# Reading the surface of a RimI-like acetylase

A tryptophan projects from one helix of the target, offering its broad indole ring to a binder's nonpolar side chains. The target is the ribosomal protein S18 acetylase RimI-like enzyme from Actinomycetes, and the binder is a 65-residue minibinder. All structures and binding outcomes here are computed predictions, not experimental observations.

Target sequence: MTLLIRDGAPDDAEALTALLRRSRSVAMPWLASPHDEAATRWWMAHVVLAGQRVRVALDGGRVVGFAAVDGDWLAQLYVDPDHQGAGVGRALLDDAVRARPEGLSLRVFQRNIRARHFYEAAGFTLVDEDDGSRNEEREADCTYTWSPP

Starting binder: DRAAELAERLFAEAEREYREWAASEGGSAYSPEEERRFLESLRAFLRRYAIYLEAGDPNRFMSRV

A model of the two together, with the target as the first chain:
């Protein structure tokens, strides 16, 4: 696998939307998905790509993952289910941390055990837990932070 | 309420952008029914999103990794 990471561009909106929706349904089948593809694609184009630091991972020209940083938050990190365990997620996370040398925060659902282990292994520390009453999914989530040594 | 007002302002801006884009492309790729469903879906999406913006907590919307 030859992995390339580049800046996201407006033309990526369709591919990133498809990747996000597929990755969430595979990784979190227990999670309600209240937004259709068209609304999600509008949000990807006009909120994420237009206003956040988006990095796209490619394998031979195919989009296999992406990350988005919004201020001091890792707002998005998704990897194609068919590329799990190939280091794509870690490469994107390391890229995001390099862009935020003063620290980076994220939220992850408590039930997403694999994701939590991934962030803990990457040096993120659990700093808060929430019962889900404040999110639209009504699923318990938690906050992790990475700080420089 | 303030979130509902914000949602309507965001939707008005988004609808204006969509219509300007559609006009510049020589017409929308959507049929009239598809366009109506899209705009209805977008309004609903923005009502939910505006709740988190008003609360000062936008990273609780679509932002769990």

The binder's second helix lies along the target's Trp42 and its neighbors, while its C-terminal tail reaches the target strands carrying Gln76 and Arg107. Each mutant is made from, and compared with, the working design, the best found so far.

## 1. Val65 to Trp

Changing the binder's last residue, Val65, to Trp ranks lower. Valine nestles among the target's Leu74, Gln76, Leu77, Leu106 and Tyr119, pairing its backbone with Arg107. The mutant has no reliable placement, perhaps because an indole is too large for this pocket.

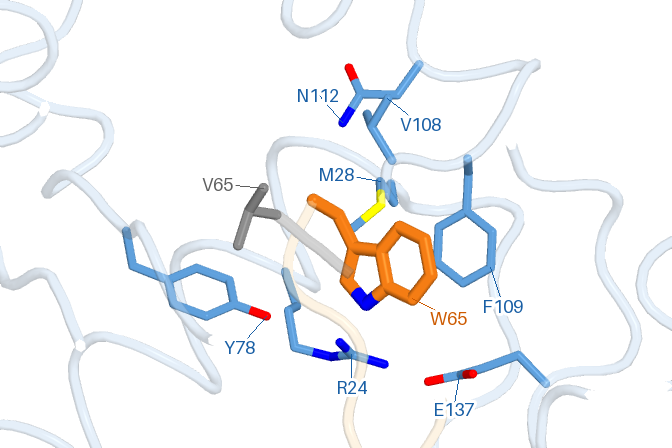
Val65 to Trp near the target's Tyr78, Val108 and Phe109, with the old side chain gray, the new one orange and target residues blue. These views use one predicted model apiece and draw its polar contacts as dashes; the text goes by what most predictions agree on, which may be fewer bonds.

## 2. Tyr30 to Leu

Tyr30 to Leu, in a binder loop, is predicted to be harmless. Tyrosine only grazes the target's Ala38 and Arg41, and leucine makes no lasting contact, so little appears to be at stake. The working design keeps tyrosine.

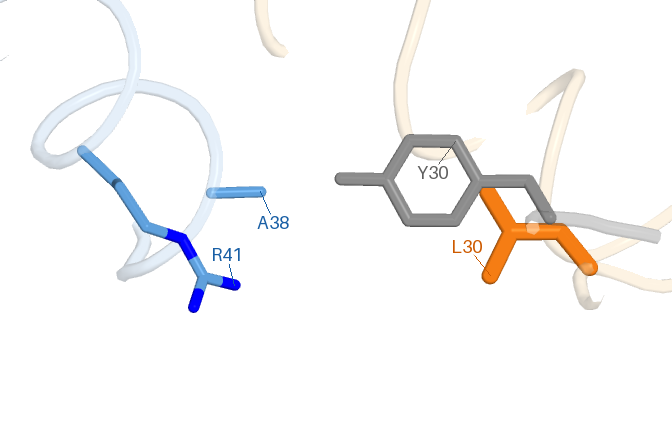
Tyr30 to Leu, with the target's Ala38 and Arg41.

## 3. Phe61 to Tyr

Phe61 to Tyr, in the binder's tail, is predicted to diminish binding. The original ring rests against the target's His35 and Glu136, whereas the mutant's position is uncertain. The added hydroxyl may lack room or a hydrogen-bonding partner.

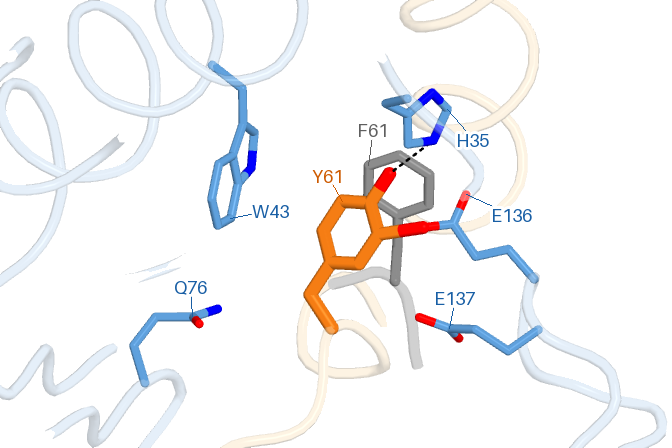
Phe61 to Tyr, with the target's His35, Trp43 and Glu136.

## 4. Ser41 to Asn

With Ser41 changed to Asn in the second helix, the binder ranks about the same. Both side chains hydrogen-bond to the target's Asp36. Asparagine also leans against that residue, to no evident advantage, and serine stays.

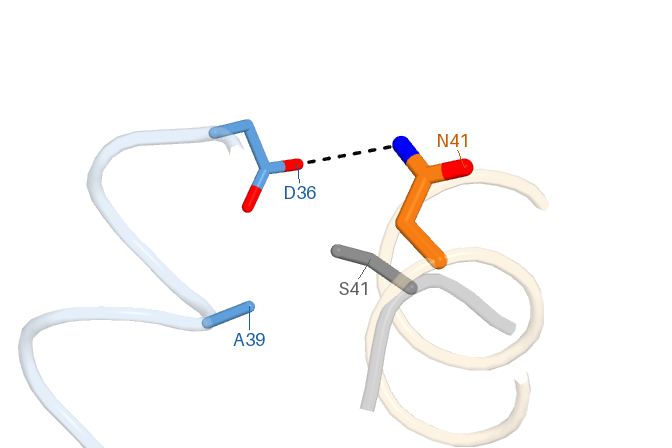
Ser41 to Asn, with the target's Asp36 and Ala39.

## 5. Tyr49 to Glu

Tyr49 to Glu is predicted to be very harmful. From the binder's second helix, tyrosine covers the target's Val47, and the mutant finds no convincing fit. A carboxylate is probably costly to bury against this nonpolar patch.

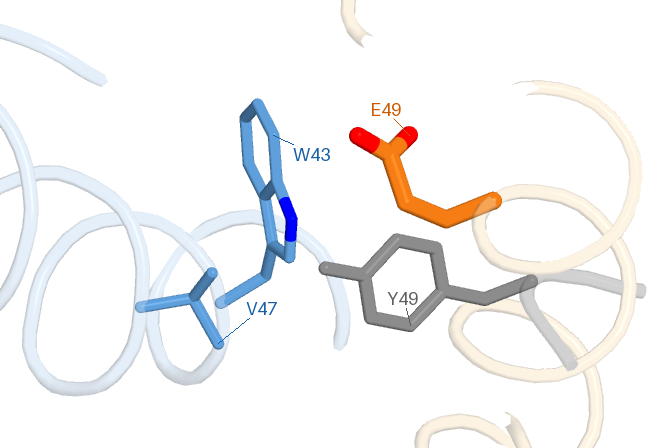
Tyr49 to Glu, with the target's Trp43 and Val47.

## 6. Leu42 to Glu, Asp57 to Glu, Phe61 to Tyr

A mutant combining Leu42 to Glu, Asp57 to Glu and Phe61 to Tyr ranks far lower. The binder's Leu42 normally lies against the target's Trp42, and its Asp57 forms a salt bridge with the target's Arg107. No dependable complex emerges. Charge beside the indole plausibly adds to the cost of Tyr61, though the changes cannot be separated.

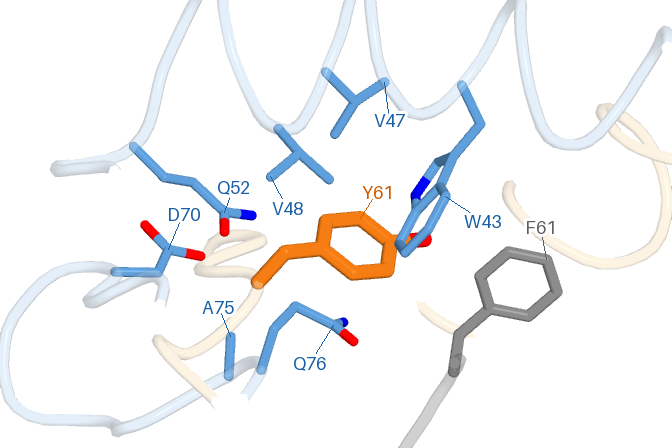
Phe61 to Tyr, overlaid on the earlier design's pose, with the target's Trp43, Val47 and Gln76.

## 7. Ser41 to Leu

The Ser41 to Leu mutant is predicted to bind more weakly. Its placement is uncertain, and leucine cannot donate the hydrogen bond that serine and asparagine both offer the target's Asp36. This suggests the position needs a polar donor.

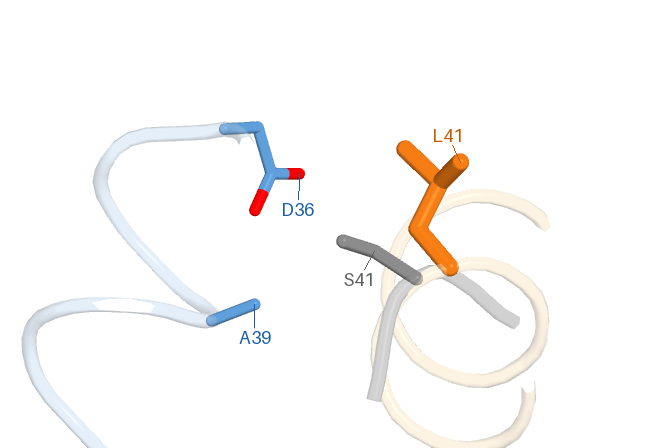
Ser41 to Leu, with the target's Asp36 and Ala39.

## 8. Arg48 to His, Asn59 to Asp, Ser63 to Arg

Together, Arg48 to His, Asn59 to Asp and Ser63 to Arg rank lower. In the working design, Arg48 pairs with the target's Glu136, Asn59 meets its Trp73 and Ser63 its Ala75. The mutant gives no trustworthy arrangement. Losing the salt bridge, adding an acid near the target's Asp70 or crowding the tail could each contribute.

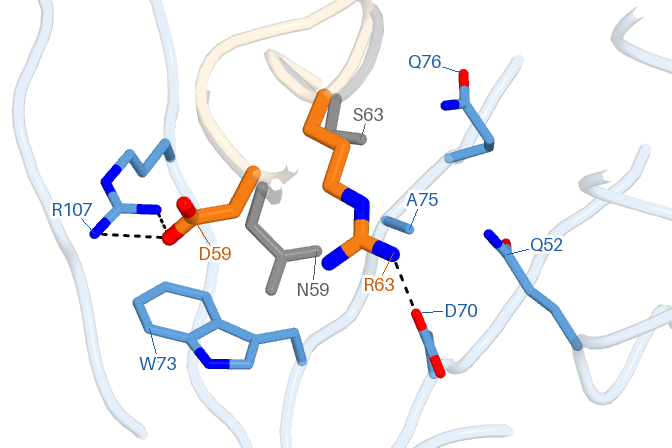
Ser63 to Arg and Asn59 to Asp, with the target's Asp70, Trp73 and Ala75.

## 9. Tyr52 to Asn, Arg64 to His, Val65 to Trp

Combining Tyr52 to Asn, Arg64 to His and Val65 to Trp is predicted to be harmful. The binder's Tyr52 hydrogen-bonds to the backbone of the target's Glu136, while its Arg64 forms salt bridges with the target's Glu137 and Asp141. The mutant's contacts are unresolved. Since Trp65 already ranks lower alone, little can be inferred about the other changes.

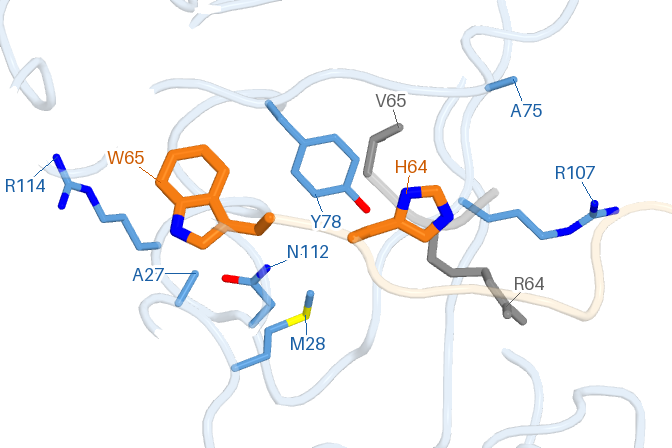
Arg64 to His and Val65 to Trp, overlaid on the earlier design's pose, with the target's Met28, Tyr78 and Arg107.

## 10. Phe45 to Leu

Phe45 to Leu, in the binder's second helix, is predicted to boost binding greatly, and the mutant becomes the working design. Leucine touches the same target residues as phenylalanine: His35, Ala39 and Trp43. The binder's Phe61 now reaches that tryptophan too, while its Arg60 loses a salt bridge to the target's Asp130. The smaller side chain may let the helix seat better, but the contacts alone do not explain so large a gain.

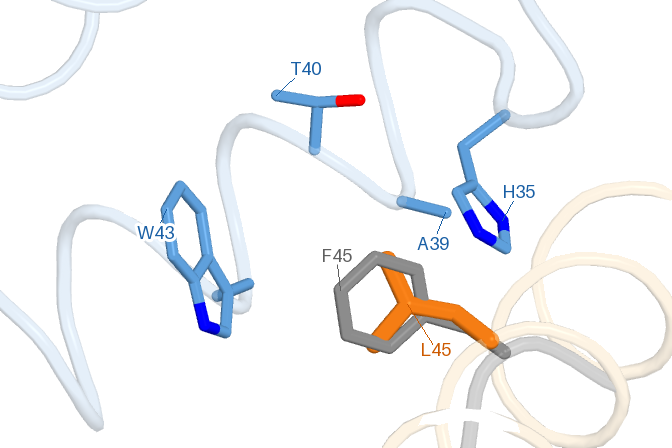
Phe45 to Leu, with the target's His35, Ala39 and Trp43.

## 11. Asn59 to Arg, Phe61 to Asn, Val65 to Gln

The mutant carrying Asn59 to Arg, Phe61 to Asn and Val65 to Gln is predicted to bind much more weakly. Asn59 sits by the target's Asp70 and Trp73, while Phe61 and Val65 supply the tail's nonpolar contacts. No credible binding mode remains. Making those two anchors polar is a likely cause, although no change is isolated.

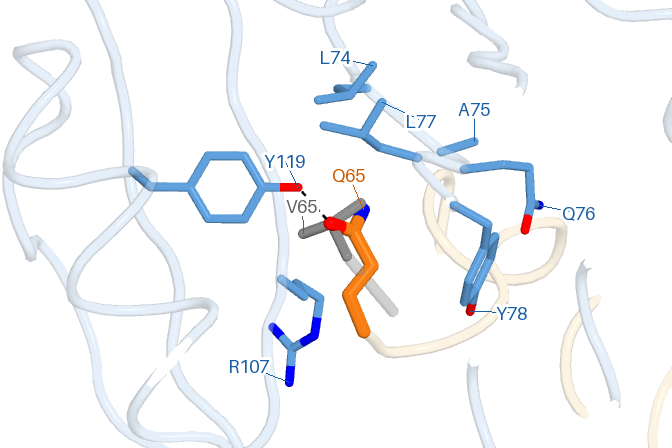
Val65 to Gln, with the target's Leu74, Leu77 and Tyr119.

## 12. Ala14 to Leu, Tyr30 to Asn, Tyr49 to Arg

Ala14 to Leu, Tyr30 to Asn and Tyr49 to Arg together rank far lower. Ala14, in the binder's first helix, touches the target's Trp42, where leucine might crowd, and Tyr30 is peripheral. The mutant cannot be placed with confidence. As with Glu49, a charge facing the target's Val47 is a plausible culprit.

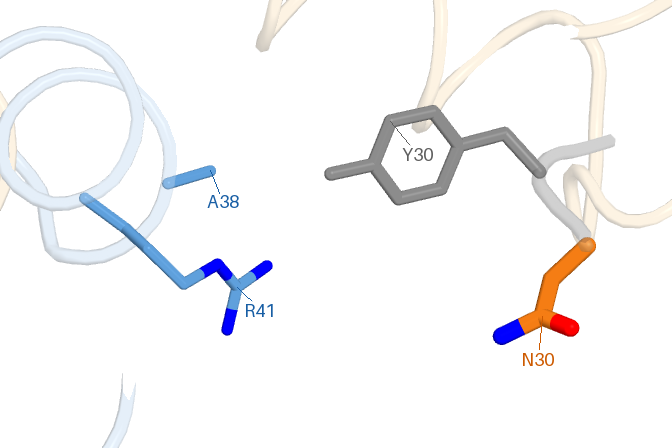
Tyr30 to Asn, overlaid on the earlier design's pose, with the target's Ala38 and Arg41.

## 13. Met62 to Arg

Changing the tail's Met62 to Arg is predicted to diminish binding sharply. Methionine lies against the target's Trp43, and its backbone hydrogen-bonds to the target's Gln76. The mutant settles nowhere reliably, suggesting that this spot suits a flexible nonpolar chain better than a charged one.

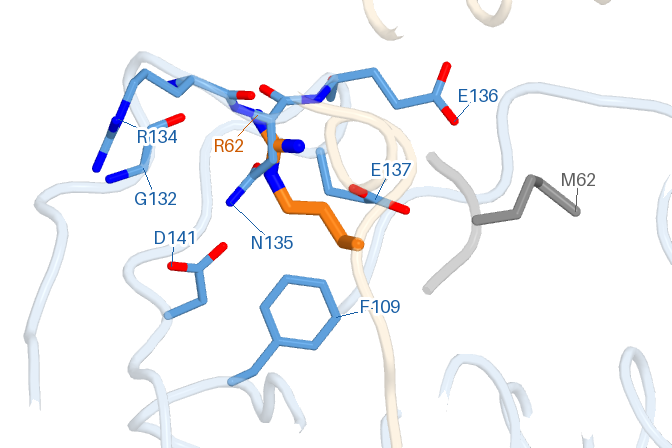
Met62 to Arg, overlaid on the earlier design's pose, with the target's Phe109, Glu136 and Glu137.

## 14. Arg60 to Trp

With Trp in place of the tail's Arg60, the binder ranks far lower. Arginine forms a salt bridge with the target's Asp141, despite lying close to the target's Arg107 and Arg134. The mutant's position is doubtful. Relieving like-charge repulsion apparently cannot repay losing the ion pair and adding a rigid ring.

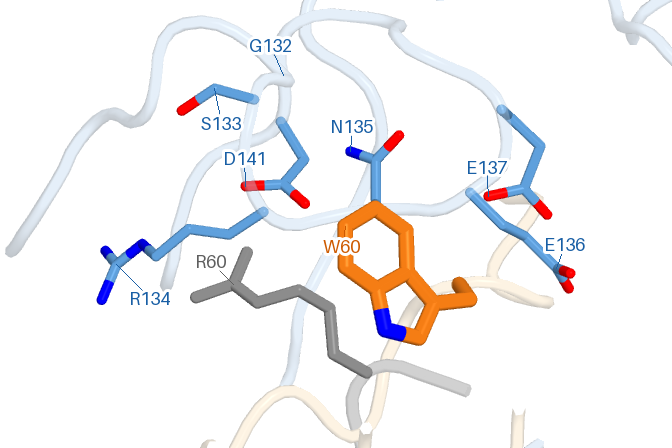
Arg60 to Trp, overlaid on the earlier design's pose, with the target's Arg134, Asn135 and Asp141.

## 15. Arg48 to Tyr, Phe61 to Leu, Val65 to Pro

Arg48 to Tyr, Phe61 to Leu and Val65 to Pro are jointly predicted to be very harmful. Tyrosine cannot keep the salt bridge to the target's Glu136, leucine offers its His35 and Trp43 no ring, and proline constrains the binder's terminal backbone. With no secure model of the complex, their shares are unknown.

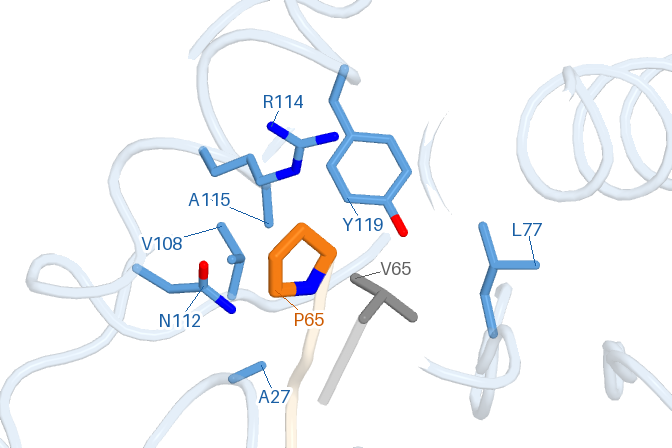
Val65 to Pro, overlaid on the earlier design's pose, with the target's Leu77, Val108 and Tyr119.

## 16. Asn59 to Arg, Ser63 to Gly, Arg64 to Tyr

The mutant with Asn59 to Arg, Ser63 to Gly and Arg64 to Tyr is predicted to bind more tightly and becomes the working design. Arg59 stays against the target's Trp73 and adds a salt bridge to its Asp70. Gly63, like serine, only skims the surface.

In the preceding working design, Arg64 touches just the target's Phe109. Tyr64 also meets the target's Arg107, Val108 and Asn135, hydrogen-bonds to Asp141 and makes a backbone hydrogen bond to Tyr78, recovering much of what arginine had at the start. Credit belongs to the set, but the presence of Arg59 suggests that mutant 11 suffers from its other changes.

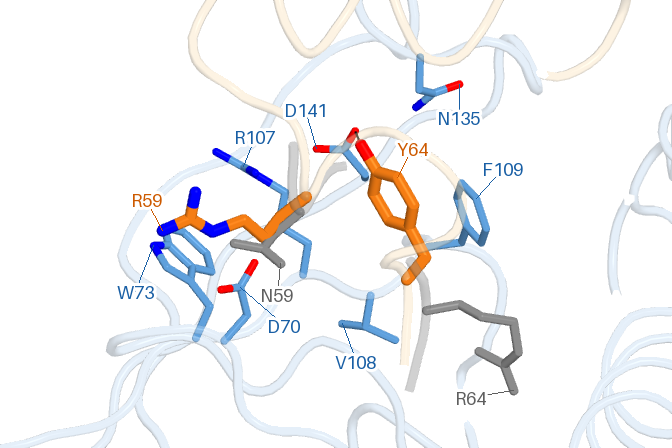
Arg64 to Tyr and Asn59 to Arg, with the target's Asp70, Trp73, Phe109 and Asp141.

## What the target asks of a binder

The best design is mutant 16, carrying Leu45, Arg59, Gly63 and Tyr64. It ranks far higher than the start, and its interface is predicted with confidence.

Final binder: DRAAELAERLFAEAEREYREWAASEGGSAYSPEEERRFLESLRALLRRYAIYLEAGDPRRFMGYV

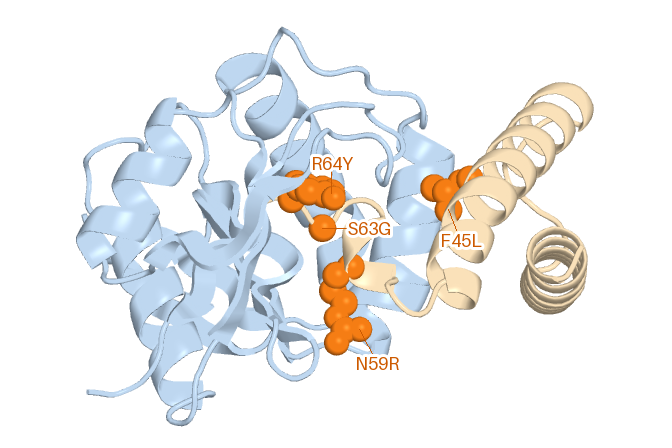
The final complex, with the target pale blue, the binder pale orange and side chains that differ from the start as orange spheres.

The predictions favor uncharged, largely nonpolar side chains over the target's Trp42, Trp43 and Val47: the binder's Leu42, Leu45, Tyr49, Phe61 and Met62. Fit seems to matter more than bulk, since leucine outranks phenylalanine at binder position 45 and valine outranks tryptophan at 65.

Around this core, they favor a hydrogen-bond donor at binder position 41 for the target's Asp36, and Arg60 for its Asp141. The binder's Arg48, paired with the target's Glu136, is retained but never tested alone, while Arg59, Gly63 and Tyr64 are supported as a group. The changes to avoid are charge at binder positions 49 and 62, a hydroxyl on the ring at 61, a nonpolar side chain at 41, and tryptophan at 60 or 65.